Biochemist: The target is a DUF1858 domain-containing protein from Desulfobacter.

Target sequence: MTDKSENSSSTGAIEPGMTVLDIVSTYSATQEVFKRWDDKAGECICCNALFEPLETVSEKYNLDLSALVQELKKAADNCRNRINP

Starting nanobody, numbered sequentially: EVQLQASGGGLVQAGGSLRLSCAASGRTSSIILMAWFRQAPGKEREFVTAILWIMGTASYTDSVKGRFTISRDNAKNTVYLEMNSLKPEDTAVYYCATMTRPSGGPLDIEGLFDYWGQGTQVTVSS

This is the structural model for those sequences.
């Protein structure tokens, strides 16, 4: 499947350029993923990096970005229908 | 639509405390995030704190960490801002705001919020 840098926007993919808020506001179940990763970060990610892109979060806390993205995608799949108004 | 009513402002001496309330009514089931902003005289409105509605997780701007606490009461659809160790620099009109639609990408923080309450004045005398 295509993984182009240009996102068609209707797919709902988790991308490293999205902020923590983008992700949790779109996929409420992803908050639990961030809570699990707080131990690795040494502090609450949603509390301290809510407006930061995932790339910045991974750099700030020395986290495995690809692993984090994979777990977020998994949680987002469970929350797929939460997007619409 | 969501309607917000902020209250609890007032005059307090430096080092004192105040508790603000923001009651939400209307279509409150759509609330994703509730926040407090403030605007000091002659300055732009700035983010103070927010609480994620589902999990109750709070975020704070650096200048208020350790002094301010946001909380929510699910039964009343109300958020609170407990302000301790107040400084003259905290003097501002405080606004509560809600985000009821998912973020569409990196945006100015203020632009994420679609419903705003009337402000409540907090004045901290030295």
């Amino acid at each position: 499947m295509t993984d182009k840098s240009e996102n068609s926007s209707s797919t709902g993919a988790i991308e490293p350029g999205m902020t923590v808020l983008d992700i949790v506001s779109t996929y409420s179940a992803t908050q639990e993923v961030f809570k699990r990763w707080d131990d690795k970060a040494g502090e609450c990610i949603c509390c301290n990096a809510l407006f930061e892109p995932l790339e910045t979060v991974s750099e700030k806390y020395n986290l495995d970005l690809s692993a984090l993205v994979q777990e977020l995608k998994k949680a987002a799949d469970n929350c797929r229908n939460r997007i619409n108004p | 639509e969501v309607q917000l009513q902020a209250s609890g402002g007032g005059l307090v001496q430096a080092g004192g405390s105040l508790r603000l309330s923001c009651a939400a009514s209307g279509r409150t089931s759509s609330i994703i995030l509730m926040a407090w902003f403030r605007q000091a005289p002659g300055k732009e409105r700035e983010f103070v704190t927010a609480i994620l509605w589902i999990m109750g997780t709070a975020s704070y701007t650096d200048s208020v960490k350790g002094r301010f606490t946001i909380s929510r009461d699910n039964a009343k659809n109300t958020v609170y801002l407990e302000m301790n160790s107040l400084k003259p620099e905290d003097t501002a009109v405080y606004y509560c705001a809600t985000m009821t639609r998912p973020s569409g990408g990196p945006l100015d923080i203020e632009g994420l919020f679609d419903y705003w309450g009337q402000g409540t004045q907090v004045t901290v005398s030295s």

Structural biologist: Every structure here is predicted, and the verdicts on binding come from scoring those modelled interfaces rather than from measurement.

Biochemist: What does M99Y do in the nanobody's CDR3?

Structural biologist: It is predicted to be tolerated, scoring level with the start. Methionine rests against target L21; tyrosine keeps that contact, and its hydroxyl adds a hydrogen bond to target D22. The extra bond brings no clear benefit, so the starting design remains the current lead.

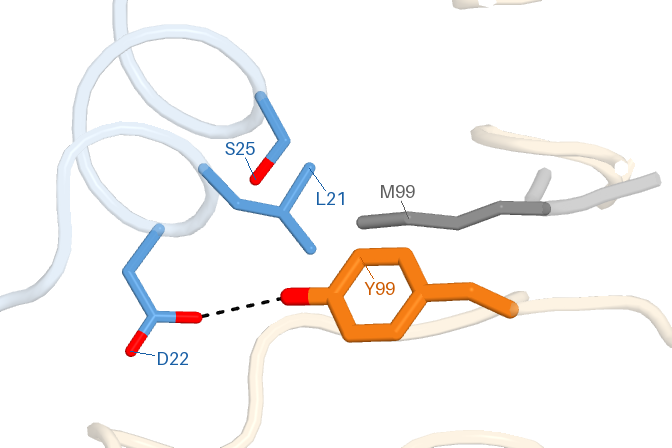
M99Y near target L21, D22 and S25, with the old side chain gray, the new one orange and target residues blue. Throughout, dashed lines are the polar contacts of just the one model drawn; some don't hold up in repeat predictions, and the text doesn't count them.

Biochemist: How about I54S and T57S in CDR2, with P106T in CDR3?

Structural biologist: This candidate scores above the start and becomes the current lead. I54 has no steady contact, whereas serine's hydroxyl hydrogen-bonds to target Q31. The smaller S57 gives up packing on target C46, and nanobody S59 gains a bond to that cysteine's backbone while losing its own packing on target C47 and L50. Position 106 has little contact either way. Better polar pairing may explain the gain, but no mutation is isolated.

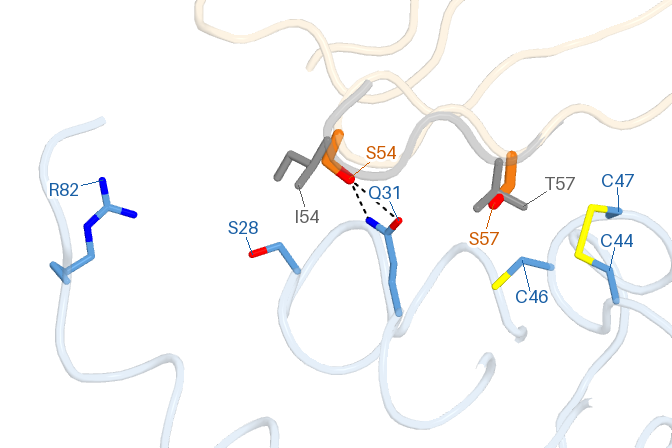
T57S and I54S, with target residues including Q31, C46 and C47.

Biochemist: And P102L, G104F and L112V, all in CDR3?

Structural biologist: Predicted affinity falls sharply, and no reliable complex emerges. In the current lead, P102 lies against target S25 and T26, L112 meets target F51, and G104 has no steady contact. Replacing proline and glycine could reshape the loop, while valine shortens a hydrophobic contact.

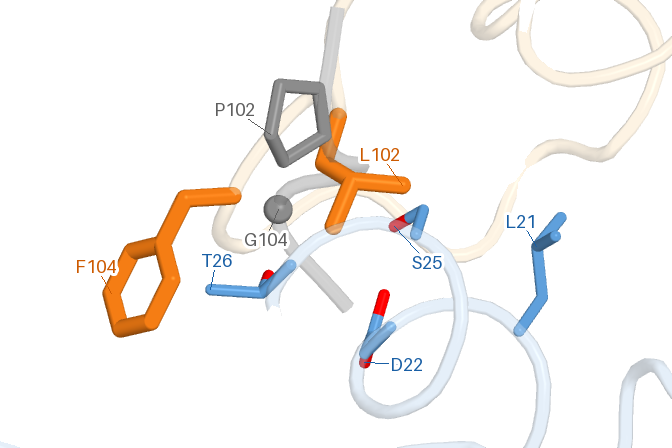
P102L and G104F overlaid on the earlier pose, near target D22, S25 and T26.

Biochemist: What comes of A58P and S59G in CDR2, plus G105N in CDR3?

Structural biologist: They score far below the current lead. Glycine lacks the hydroxyl that lets S59 bond to the backbone of target C46 and C47, and nanobody P102 also loses target T26. Positions 58 and 105 only graze the target before and after. The missing bonds are a plausible cause, though proline could also distort the strand.

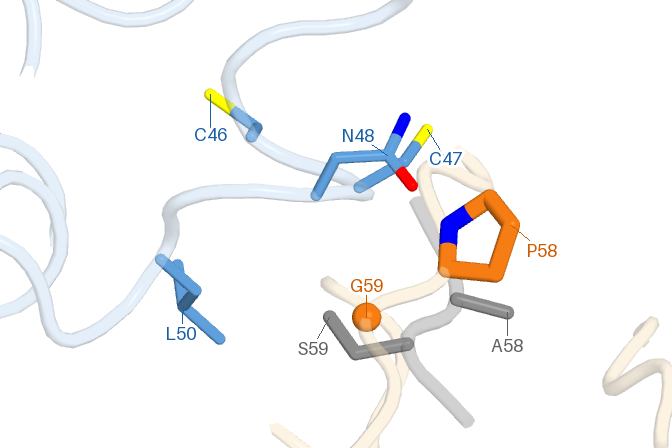
S59G and A58P beside target C46, C47, N48 and L50.

Biochemist: Suppose CDR3 takes S103V, G105P and L112F?

Structural biologist: That is predicted to be severely damaging. S103 hydrogen-bonds to target D22 and, through its backbone, to target S25; valine merely brushes D22, as position 105 does throughout. F112 keeps target F51 and adds target L21, and nanobody G104 gains a backbone bond to D22. Those gains may be outweighed by lost bonds or a stiffer loop.

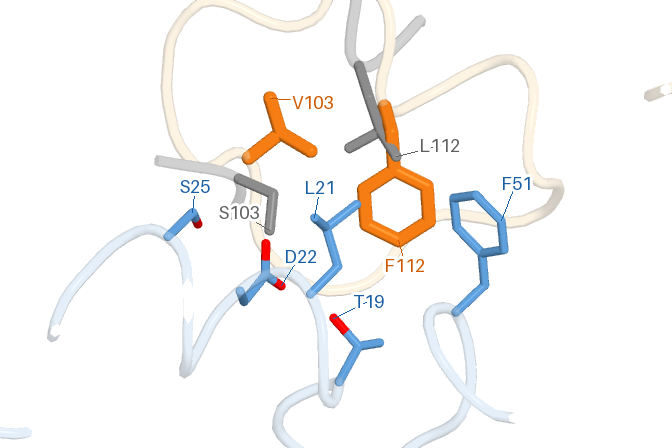
L112F and S103V with target L21, D22, S25 and F51.

Biochemist: What about M99Y alone, on the current lead?

Structural biologist: Again predicted affinity holds steady, and the mutation is not kept. Tyrosine retains target L21 and now packs against and hydrogen-bonds to target S25, while nanobody L33 gains target F51. However, nanobody S103 loses bonds to target D22 and S25, so this looks like an even trade.

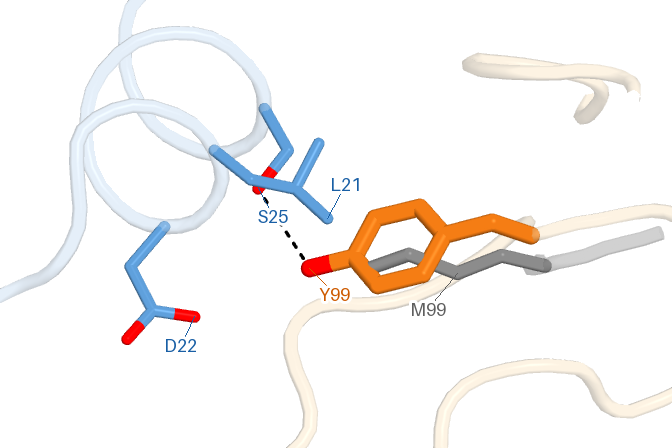
M99Y beside target L21, D22 and S25.

Biochemist: And M99Y together with S103G and D108P in the same loop?

Structural biologist: Predicted affinity rises, and all three enter the current lead. Y99 again adds target S25 to its L21 contact, and nanobody L33 gains target F51. The serine's contacts at 103 give way to backbone hydrogen bonds from G103 and G104 to target D22. Glycine may let the loop settle around that carboxylate. Position 108 has no steady contact, but proline could influence loop shape, so the credit belongs to the set.

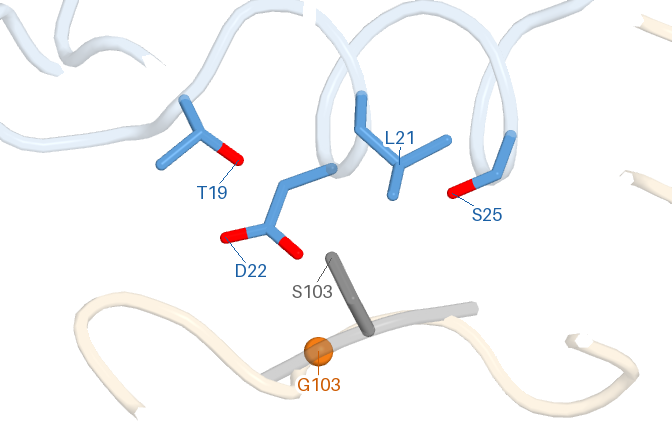
S103G near target T19, L21, D22 and S25.

Biochemist: How do L52Y, A58S and S59N fare in CDR2?

Structural biologist: Far below the current lead, with no trustworthy binding arrangement. L52 normally meets target V24, A58 skims target C47, and S59 bonds to the target backbone at C46 and C47. Larger side chains at 52 and 59 might crowd that surface, though the new contacts are unknown.

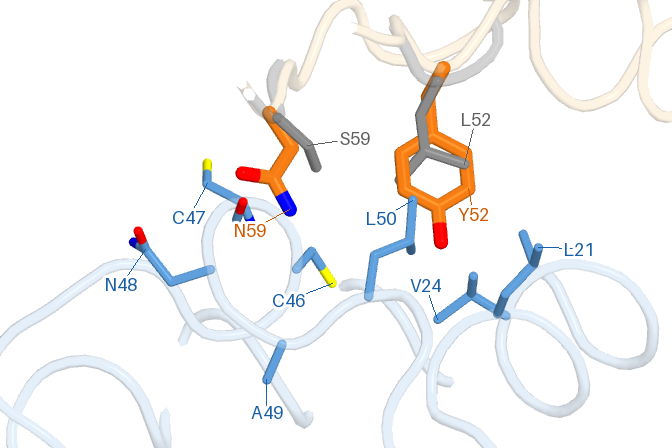
L52Y and S59N superimposed on the earlier pose, near target V24, C46 and C47.

Biochemist: What does L112V do by itself?

Structural biologist: Predicted affinity drops steeply. Leucine packs against the ring of target F51, while valine, one carbon shorter, has no steady contact. Nanobody Y99 gains a bond to target D22 without rescuing it. This single mutation suggests that position 112 needs enough reach to meet F51.

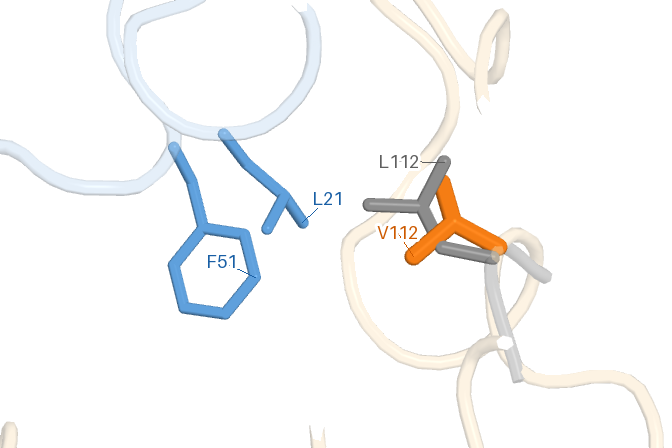
L112V with target L21 and F51.

Biochemist: Next, L33Y in CDR1, A58G in CDR2 and G103V in CDR3?

Structural biologist: The combination is predicted to be very damaging, leaving the complex uncertain. L33 sits among target L21, L50 and F51, a hydrophobic patch that tyrosine might overfill. Valine could hinder the backbone bond from position 103 to target D22. A58 has little contact to lose.

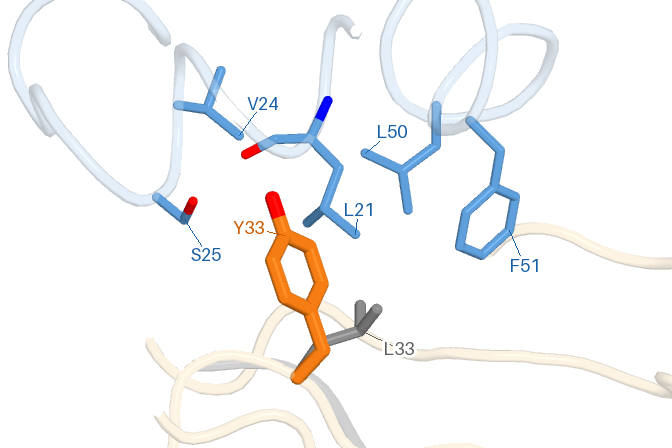
L33Y placed on the earlier pose, near target L21, L50 and F51.

Biochemist: What about L52I in CDR2, with P102L and G104K in CDR3?

Structural biologist: This scores far below the current lead and cannot be placed reliably. The original residues pack on target V24, pack on target S25 and T26, and bond to target D22, respectively. Lysine might seem suited to an aspartate, but that bond uses the glycine's backbone, whose shape may matter more than charge.

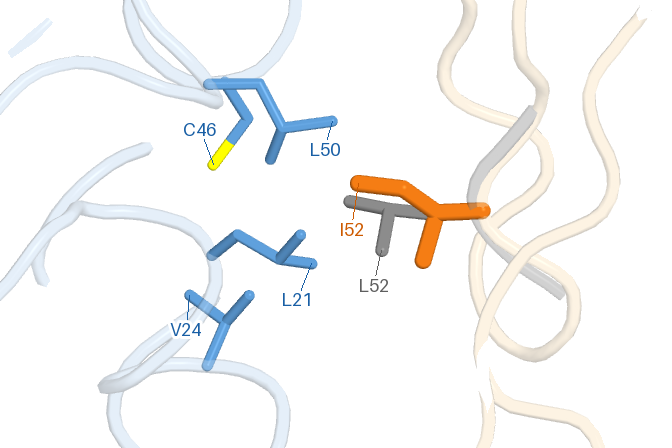
L52I overlaid on the earlier pose, with target L21, V24, C46 and L50.

Biochemist: And A58Y in CDR2, with G104R and L112W in CDR3?

Structural biologist: A large fall in predicted affinity. Tryptophan extends the contact at 112 from target F51 to T19 and L21, but R104 loses glycine's backbone bond to target D22, and nanobody M55 loses target K35. Position 58 still only grazes the target. A broader hydrophobic contact does not guarantee a better candidate.

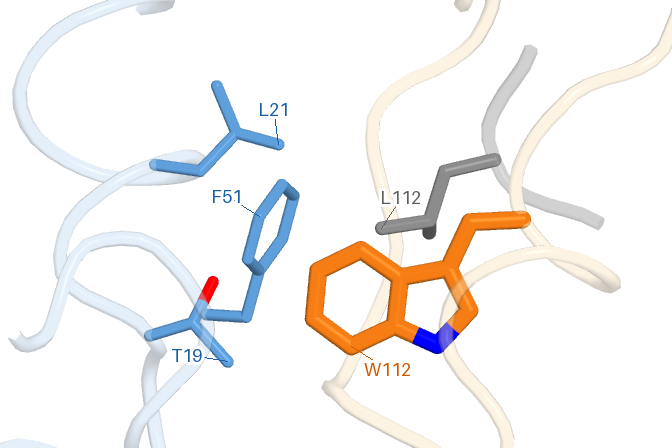
L112W against target T19, L21 and F51.

Biochemist: What happens with I32S in CDR1, plus Y99L and G104S in CDR3?

Structural biologist: They are predicted to be heavily damaging, with no dependable pose. I32 and Y99 both lie against target S25. Serine offers less packing surface, leucine cannot make tyrosine's hydrogen bond, and replacing G104 may disturb its bond to target D22. Any of these could contribute.

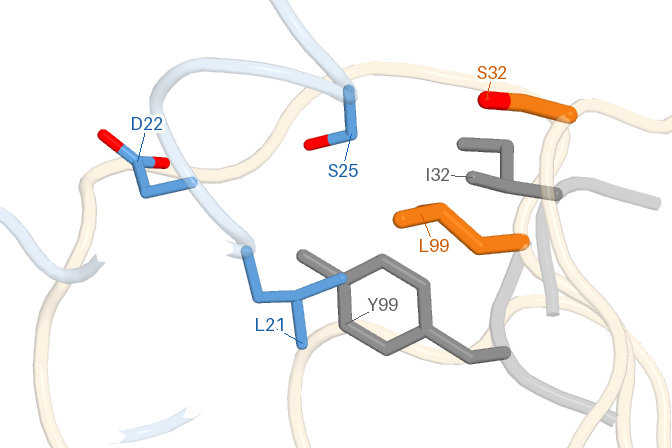
Y99L and I32S near target L21, D22 and S25.

Biochemist: How about S54N, A58E and S59E in CDR2?

Structural biologist: The candidate scores below the current lead. N54 loses serine's bond to target Q31, and E58 remains peripheral. E59 exchanges bonds to the target's C46 and C47 backbone for one to L50, and packs on target C47, N48 and F51. Other contacts appear, but nanobody L52 loses target V24, suggesting that CDR2 shifts into a less favorable fit.

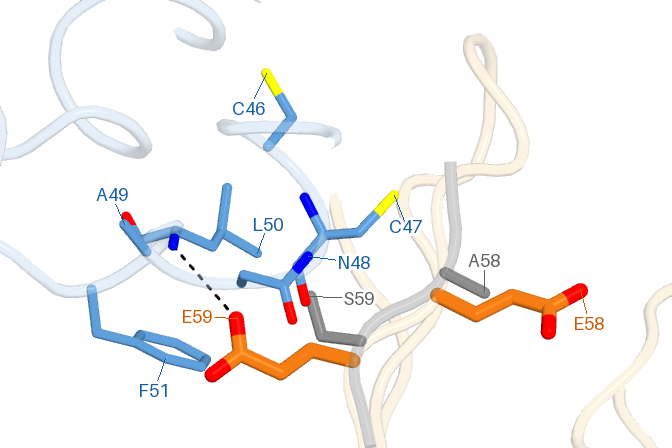
S59E and A58E beside target C47, N48, L50 and F51.

Biochemist: And P102G, L112N and F113M in CDR3?

Structural biologist: Predicted affinity plunges, and the pose is unresolved. Glycine removes the proline ring that meets target S25 and T26, while asparagine puts a polar amide where leucine meets target F51. Both seem poor matches for those packing roles. F113 has only a glancing contact with F51 to begin with.

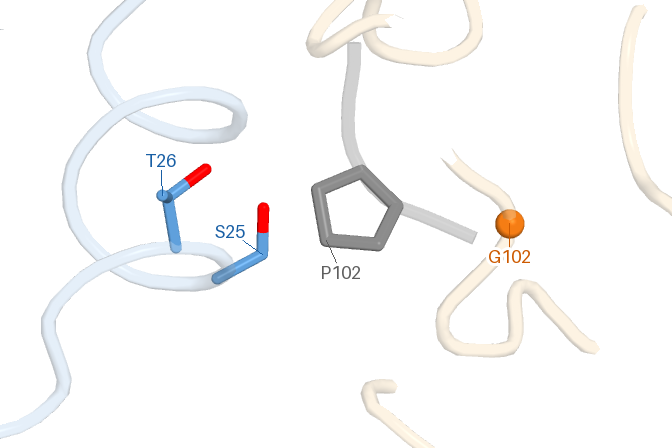
P102G laid over the earlier pose, near target S25 and T26.

Biochemist: What does W53L do in CDR2?

Structural biologist: It is predicted to be advantageous and joins the current lead. Neither tryptophan nor leucine contacts the target steadily, and nanobody S59 actually loses its bond to target C46, keeping the one to C47. The contacts do not explain this gain.

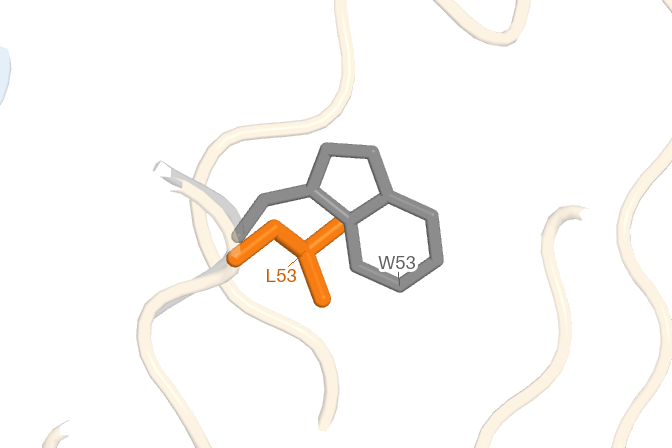
W53L, with no target residue close enough to draw.

Biochemist: What about L33I in CDR1?

Structural biologist: It scores far below the current lead. Leucine touches target L21, L50 and F51, whereas isoleucine keeps only L21. Nanobody F113 picks up target F51, but nanobody T106 loses target P53. The two side chains are isomers, so shape seems decisive: branching nearer the backbone apparently fits this patch poorly.

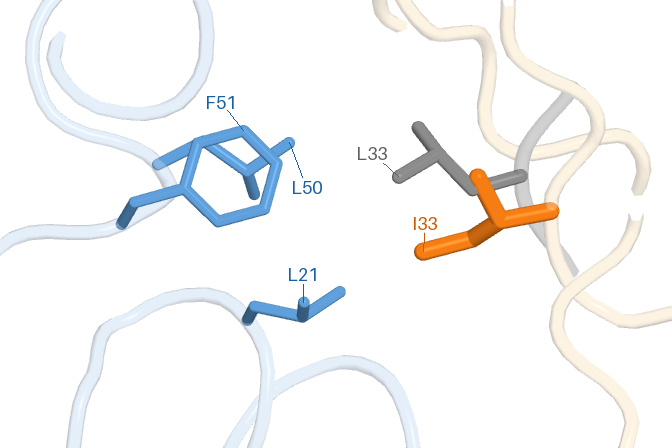
L33I with target L21, L50 and F51.

Biochemist: And A58V and S59Y in CDR2, with Y99K in CDR3?

Structural biologist: These are predicted to be strongly damaging. Y59 spreads across target C47, N48, L50 and F51 but loses serine's backbone partner at C47, while V58 stays marginal. K99 keeps target L21 but loses S25. Nanobody L33, L52 and P102 also lose target L50, V24 and S25, respectively, so the bulky tyrosine may be displacing the wider interface.

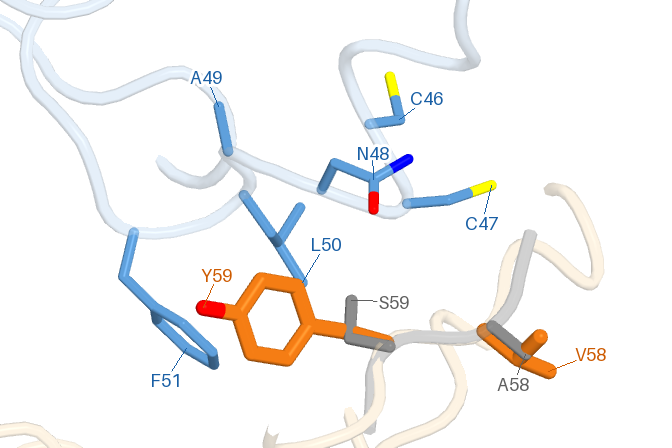
S59Y and A58V near target C47, N48, L50 and F51.

Biochemist: Which design comes out best overall?

Structural biologist: The one carrying W53L, I54S, T57S, M99Y, S103G, P106T and D108P. It scores far above the start, with a confidently predicted interface.

Final sequence: EVQLQASGGGLVQAGGSLRLSCAASGRTSSIILMAWFRQAPGKEREFVTAILLSMGSASYTDSVKGRFTISRDNAKNTVYLEMNSLKPEDTAVYYCATYTRPGGGTLPIEGLFDYWGQGTQVTVSS

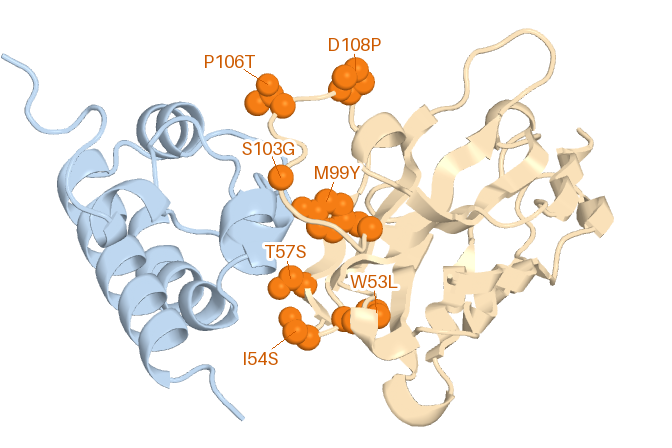
The final complex, with the target pale blue, the nanobody pale orange and side chains that differ from the start as orange spheres.

Biochemist: So what does this target want from a binder?

Structural biologist: The predictions favor well-fitted hydrophobic side chains against target L21, V24, L50 and F51. Nanobody L33 and L112 have the clearest support, since even conservative single mutations there are very damaging; nanobody F47, L52 and I109 complete that surface.

Around target D22, they favor glycines at nanobody positions 103 to 105, bonding through the backbone. Nanobody I32, Y99 and P102 cover target S25, although tyrosine alone brings no gain. In CDR2, small hydroxyl side chains at 54 and 59 suit target Q31 and the C47 backbone, with nanobody M55 lying against target Q31 and K35. Leucine is preferred to tryptophan at 53, for reasons that remain unclear.

The predictions argue against shortening nanobody L112 or changing the branching of L33. More tentatively, because those mutations come in groups, they disfavor replacing P102, adding side chains to the glycine stretch or putting bulk at position 59.